Side-chain swaps in a minibinder against a TetR family protein

The target was a tetracycline repressor TetR C-terminal domain-containing protein from Dermacoccus: MFWEGIGQHLLRLDLTDRHRFQAVSAVVNYVVGMGAQMAIEQAPEPEPGENPDEMRERYLGEWADTWMQRDPEVFPFAHSMAPIFRDHDDFEQFVAGLDLILAGLERQAGLA

The starting design was an 84-residue minibinder: PPESQLSPSRKTFNKLKRGFYKAVDFVMRLVKKIKKKLGISDPEKYEEQAAKNSAAADELFAEVFNNDVTEEEADEMIEKILAV

Backbone model:
């Protein structure tokens, strides 16, 4: 039962059982869901002589350029995010989302 | 403050956090190897393979979270999952 080890740590924190159930569900669903989403993402076709880093850079750049071509009066958020998306790292992004959830758990446990 | 001054609850939370960071790293390695081994661009075929691997990945995820697993051990566990 894969969440038992996680749950035993949660039992040692000052939480309600409702909050423990919600926390284990949220974090596990996030990690597993992000993994599943990344696994089904289609790899772009490499161009001749392109290594994996160059392919990723082109892929992100093409999407970011698409967002910049939208009307900024209608899509101001997409315009603001284009340079961030172009230069993001998958591990940093994955961890950042986890950190948002864990910050909520930290507050519920009276640690923040 | 140094770790020796942290409350038991703070130490527990930090340990849990470190465990989840290990799980994230492992999931990313697993996804990378799935994509490399399968070489598949068809989303339906990926979903079928991901579903078959889901139960095995759940077991592996629990193992990585609860144990100190070396990079080599993690790679061996991933190859076992993909051998189906």
């Amino acid at each position: 039962m894969f969440w038992e080890g996680i749950g035993q740590h949660l039992l040692r924190l000052d939480l309600t059982d409702r909050h423990r159930f919600q926390a284990v569900s949220a974090v596990v669903n996030y990690v597993v869901g992000m993994g599943a989403q990344m696994a089904i993402e289609q790899a772009p076709e490499p161009e001749p002589g392109e290594n994996p880093d160059e392919m990723r850079e082109r892929y992100l750049g093409e999407w970011a350029d698409t967002w910049m071509q939208r009307d900024p009066e209608v899509f101001p958020f997409a315009h603001s995010m284009a340079p961030i998306f172009r230069d993001h790292d998958d591990f940093e992004q994955f961890v950042a989302g986890l950190d948002l959830i864990l910050a909520g758990l930290e507050r519920q446990a009276g640690l923040a | 403050p140094p770790e020796s001054q942290l409350s038991p609850s703070r130490k527990t939370f930090n340990k849990l956090k470190r465990g989840f960071y290990k799980a994230v790293d492992f999931v990313m390695r697993l996804v990378k190897k799935i994509k490399k081994k399968l070489g598949i661009s068809d989303p339906e075929k990926y979903e079928e393979q991901a579903a078959k691997n889901s139960a095995a990945a759940d077991e592996l995820f629990a193992e990585v979270f609860n144990n100190d697993v070396t990079e080599e051990e993690a790679d061996e566990m991933i190859e076992k999952i993909l051998a189906v």

The site was mostly helical and hydrophobic. Binder helix 1 ran from target L13 and L102, past L98, F94 and F91, to M38 and A39. Along it, binder R10 formed a salt bridge with target E106, and binder Y21 hydrogen-bonded to target D99. Helix 2 touched target F2, I6, V31 and A39. All structures and effects described here came from computation, and none was measured. Each variant was compared with the parent, the best design up to that point.

S41A + F65Y had a negative predicted effect. In the parent, binder loop residue S41 grazed target Q42, and F65 in helix 2 lay against target I6. Neither new side chain could be placed reliably. A tyrosine hydroxyl may be costly beside a hydrophobic residue, but the two swaps were not separated.

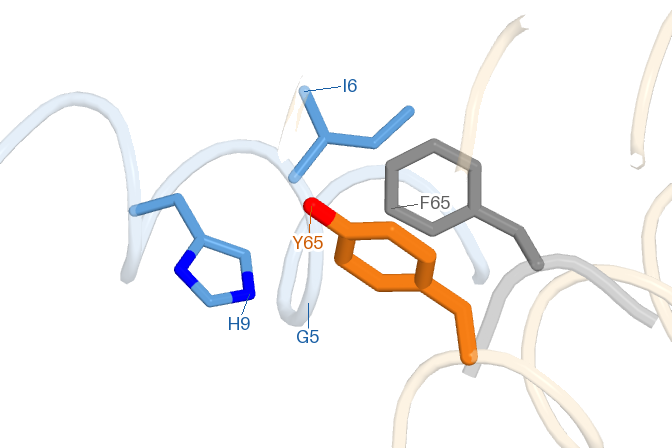
Binder F65Y is shown with the old side chain in gray, the new one in orange and target G5, I6 and H9 in blue. Here and below, any dashes link polar atoms that lie close in one sampled model; the text counts only contacts that most of the models share.

For V24A + M28R, both in helix 1, the predicted effect was negative. Binder V24 had touched target F91 and F94, whereas alanine reached only F94. Binder M28 had rested against target M38, D90, F91 and F94, and arginine kept only F91. Shrinking one side chain and charging the other probably left this aromatic patch less well covered, despite some new contacts elsewhere.

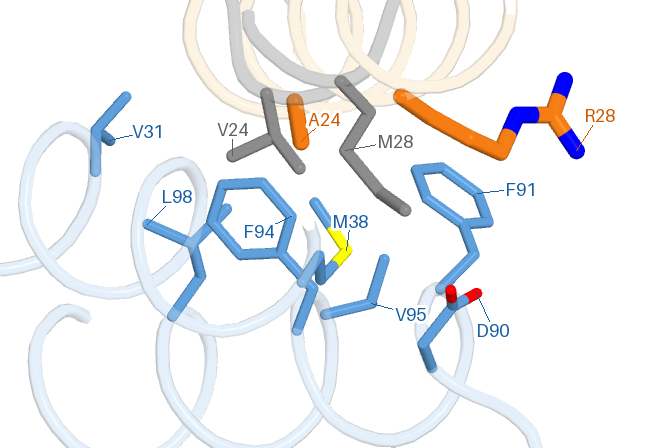
Binder V24A + M28R is shown with target residues including M38, D90, F91 and F94.

F65L alone gave a negative predicted effect. The binder's phenylalanine had leaned on target I6, while the position of the leucine was uncertain, so the contacts offered no firm explanation.

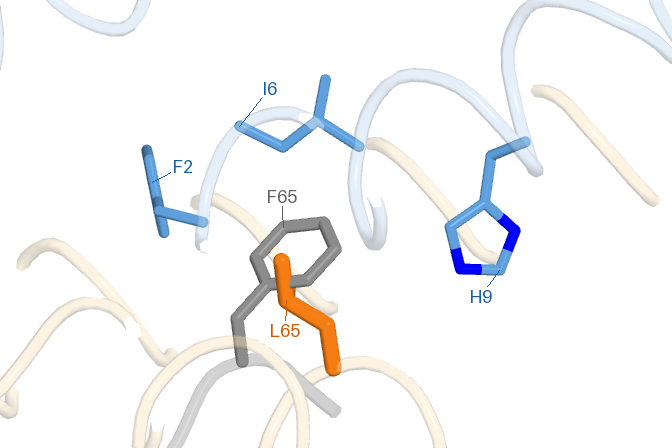
Binder F65L appears beside target F2, I6 and H9.

The predicted effect of V24Q + Y46I was negative. Binder Q24 kept target F94, traded F91 for M34 and L98, and hydrogen-bonded to the F94 backbone. In helix 2, I46 touched target A39 as the tyrosine had. Neighboring contacts shifted, with binder Y21 losing target V95 and binder V27 losing target F94. Burying an amide may have cost more than its hydrogen bond returned, though Y46I could also have contributed.

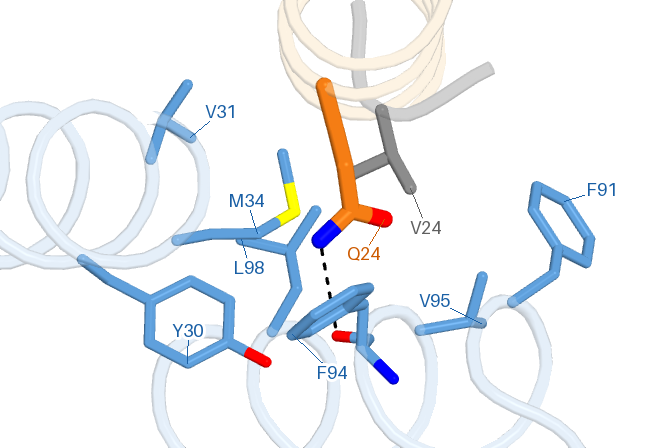
Binder V24Q is drawn with target residues including M34, F91, F94 and L98.

S54F, in helix 2, had a large positive predicted effect. The serine had made no steady contact, whereas the ring lay across target V32, G35 and A36. Glycine and alanine leave a helix surface shallow and open, and a broad hydrophobic side chain probably filled that space well. Binder E47 also gained target I40, binder Y46 moved from target A39 to Q42, and binder F61 exchanged target V31 for F2. This variant became the parent.

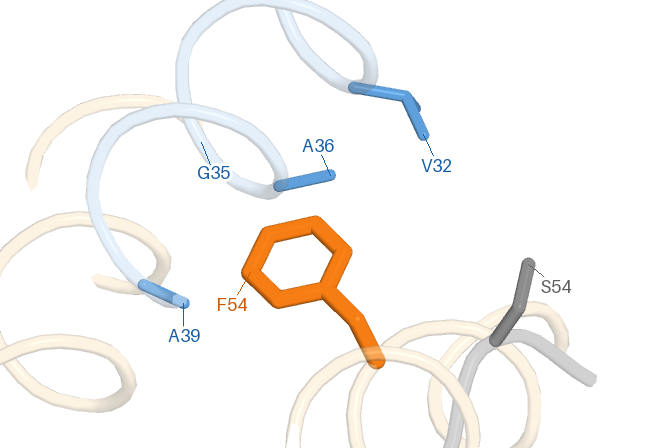
Binder S54F is shown with target V32, G35, A36 and A39.

With F61M, further along helix 2, the predicted effect was positive. Phenylalanine had touched target F2 and V32, and methionine kept only F2. Elsewhere, binder A23, I34 and D58 gained target F2, A39 and M1, respectively, while other contacts lapsed, including that of binder F54 with target V32. The flexible methionine may have let its neighbors settle, since its own contacts did not explain the gain. The swap was carried forward with S54F.

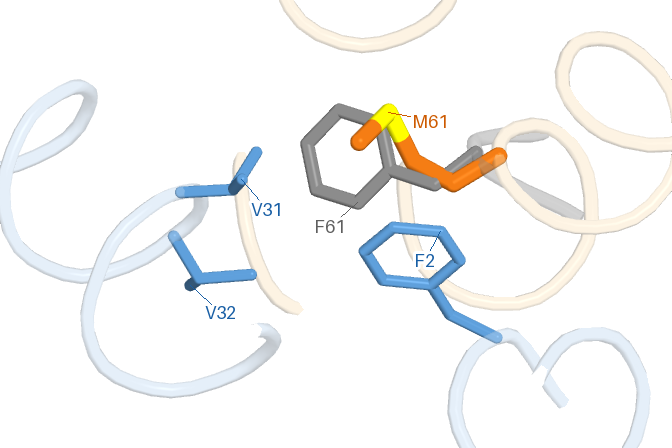
Binder F61M appears with target F2, V31 and V32.

A23V in helix 1 was about neutral in its predicted effect and was not kept. Valine touched target F2 just as alanine had, so the extra bulk found no new partner. The backbone-to-backbone hydrogen bond between binder D58 and target F2 disappeared without an evident penalty.

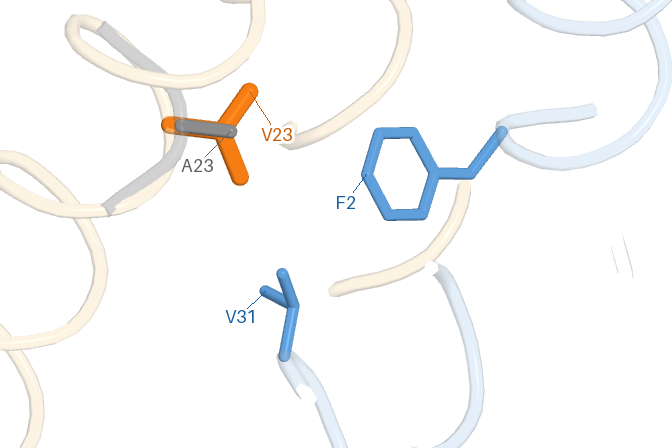
Binder A23V is drawn beside target F2 and V31.

F54V produced a negative predicted effect. Valine retained target G35 and A36 and even added V32, but binder D58 lost its contact with target M1 and its backbone-to-backbone hydrogen bond with target F2. A small side chain can touch more residues while covering less surface, which may be why the ring was preferred.

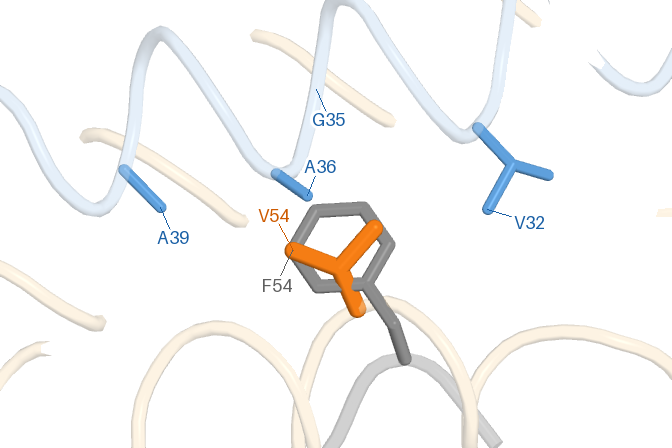
Binder F54V is shown against target V32, G35, A36 and A39.

For M28Y the predicted effect was roughly neutral, and the parent kept methionine. Tyrosine held target M38, D90 and F91 but gave up F94. New contacts elsewhere, such as binder V24 with target V31 and binder M61 with target V32, may have balanced the loss. The position seemed to tolerate another large, uncharged side chain.

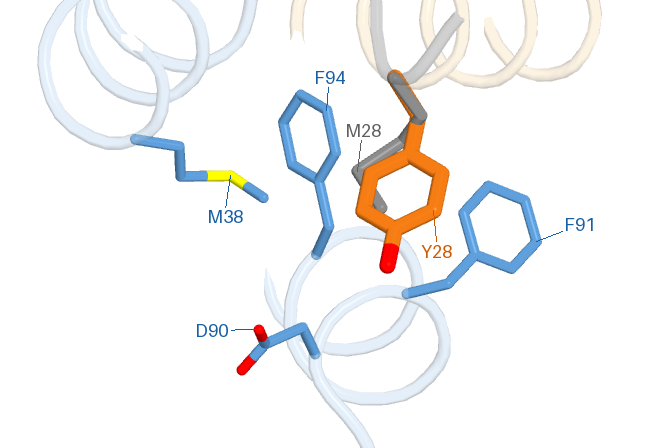
Binder M28Y appears with target M38, D90, F91 and F94.

A23E had a negative predicted effect. Alanine had sat against target F2, while glutamate merely brushed target V31. Binder D58 also lost target M1 and its hydrogen bonds to the target F2 backbone. Since valine had been tolerated, the likely trouble was a longer, charged side chain in hydrophobic surroundings, disturbing the fit around the target's N-terminus.

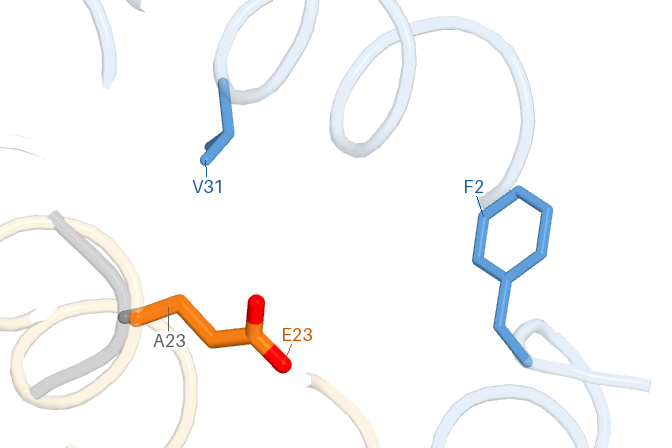
Binder A23E is shown near target F2 and V31.

The helix 1 swap D25Q left the prediction essentially unchanged and was not retained. Aspartate had only skimmed target F91, and glutamine made fuller contact with it, while the packing of binder R10 against target L111 was lost. The negative charge at binder position 25 appeared to matter little.

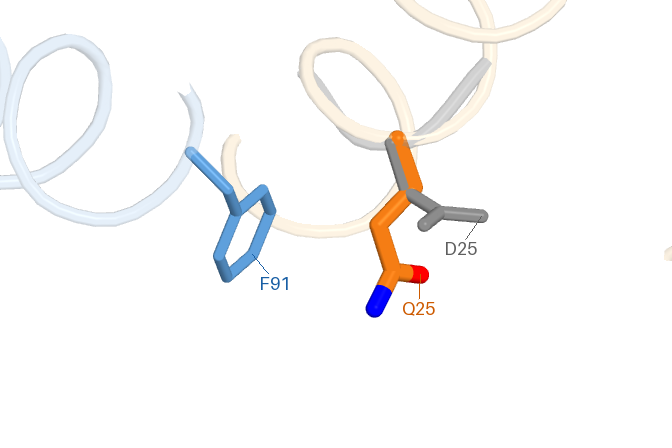
Binder D25Q is drawn next to target F91.

The predicted effect of R10F + V31Y, far apart on helix 1, was strongly negative. Binder F10 still touched target L111, but it could form neither arginine's salt bridge with target E106 nor its hydrogen bond to the L111 backbone. Binder Y31 kept target M38 and A39 and lost G35, where valine had fitted. Lost polar anchoring and an oversized ring were both plausible causes, and this variant could not distinguish them.

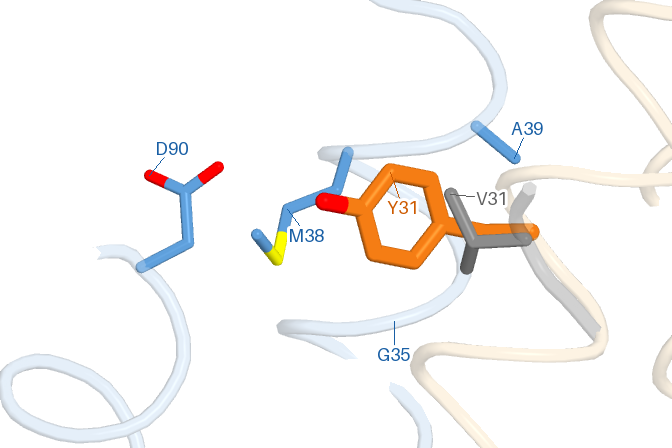
Binder V31Y is shown with target G35, M38, A39 and D90.

F65I gave a negative predicted effect. In this parent, binder F65 spanned target F2, I6 and H9, and isoleucine reached only F2. A shorter side chain that branches close to the backbone was probably the wrong shape to cover this patch.

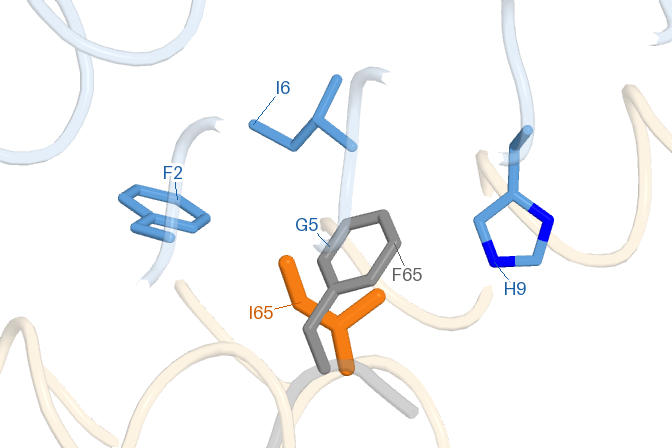
Binder F65I appears beside target F2, G5, I6 and H9.

For A50V + F65L, both in helix 2, the predicted effect was positive, and both swaps entered the parent. Binder A50 had scarcely reached target I40, whereas valine sat against A39 and I40. Binder L65 kept target F2 and I6 and exchanged H9 for G5, and binder F54 regained target V32. Because F65L alone had been negative, it is tempting to credit A50V. That comparison, however, came before S54F and F61M, so leucine may have fitted differently here, and the gain could be assigned only to the pair.

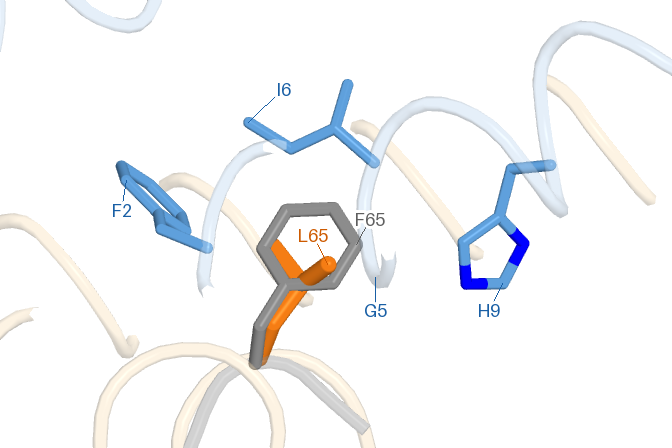
Binder F65L is drawn with target F2, G5, I6 and H9.

A23W had a large negative predicted effect. Tryptophan gave up alanine's contact with target F2 and reached target I6, V27, V28 and V31 instead. Binder F20 lost target F2 too, and binder D58 lost its hydrogen bonds to that residue. The bulky ring probably displaced F2 from its place between the binder's helices, a loss that the new contacts did not repay.

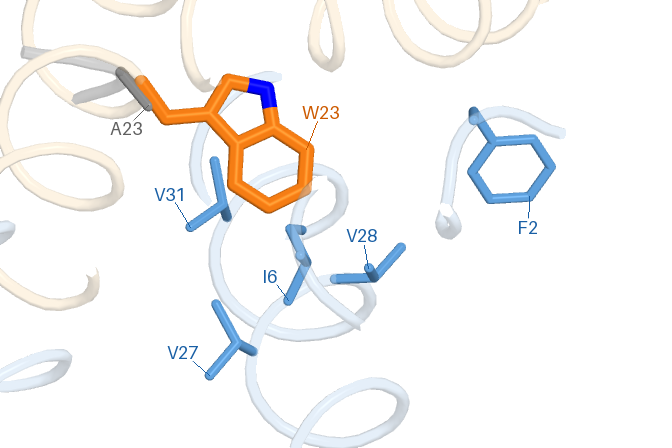
Binder A23W is shown among target F2, I6, V27, V28 and V31.

With L16T + F20N in helix 1, the predicted effect was strongly negative. Binder L16 had lain against target H9, and threonine only grazed H9 and L10. Binder F20 had bridged target F2, I6, V27, L98 and L102, of which asparagine kept I6 and L98. Target F2 also lost its contact with binder A23 and its hydrogen bonds with binder D58. Together, the smaller polar side chains probably hollowed out the hydrophobic center of the interface.

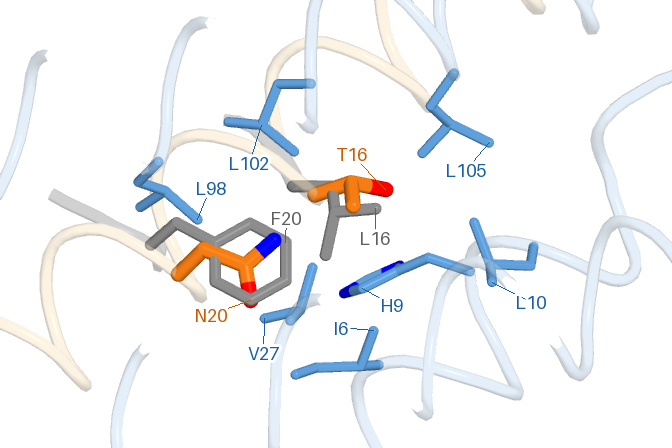
Binder L16T + F20N appears with target residues including I6, H9, L10, V27, L98 and L102.

The best design carried A50V + S54F + F61M + F65L. Their combined predicted effect relative to the start was strongly positive, and the interface was modelled with confidence. Its sequence was: PPESQLSPSRKTFNKLKRGFYKAVDFVMRLVKKIKKKLGISDPEKYEEQVAKNFAAADELMAEVLNNDVTEEEADEMIEKILAV

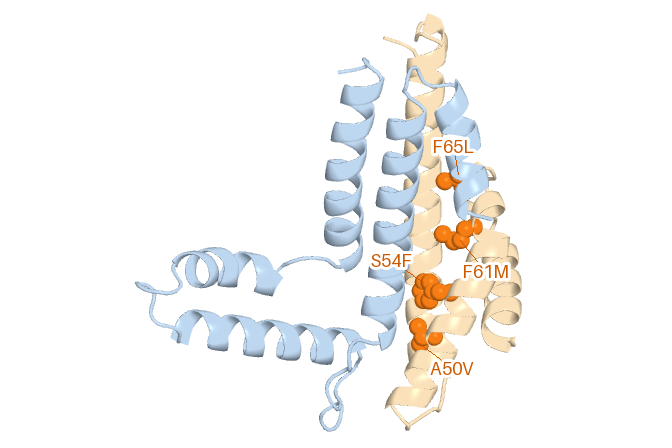
The final complex is shown with the target in pale blue, the binder in pale orange and the side chains changed by A50V + S54F + F61M + F65L as orange spheres.

Taken together, the predictions favored a broad hydrophobic face built from both binder helices. On helix 1, F13, L16, F20, Y21, V24, M28 and V31 carried the packing, with methionine or tyrosine acceptable at 28. Polar anchors joined binder R10 to target E106 and binder Y21 to target D99. Most of these positions were supported only by contacts or paired swaps. On helix 2, the clearest preference was for phenylalanine at 54, over target G35 and A36. Methionine was favored at 61, as was valine at 50 together with leucine at 65, while binder D58 held the backbone of target F2.

The predictions also favored leaving room for target F2, with a small nonpolar residue such as alanine or valine at binder position 23. They disfavored glutamate or tryptophan there, valine in place of the ring at 54, and isoleucine at 65. They likewise went against variants that put polar or charged side chains into the hydrophobic middle of helix 1, or that removed the R10 anchor while enlarging binder position 31.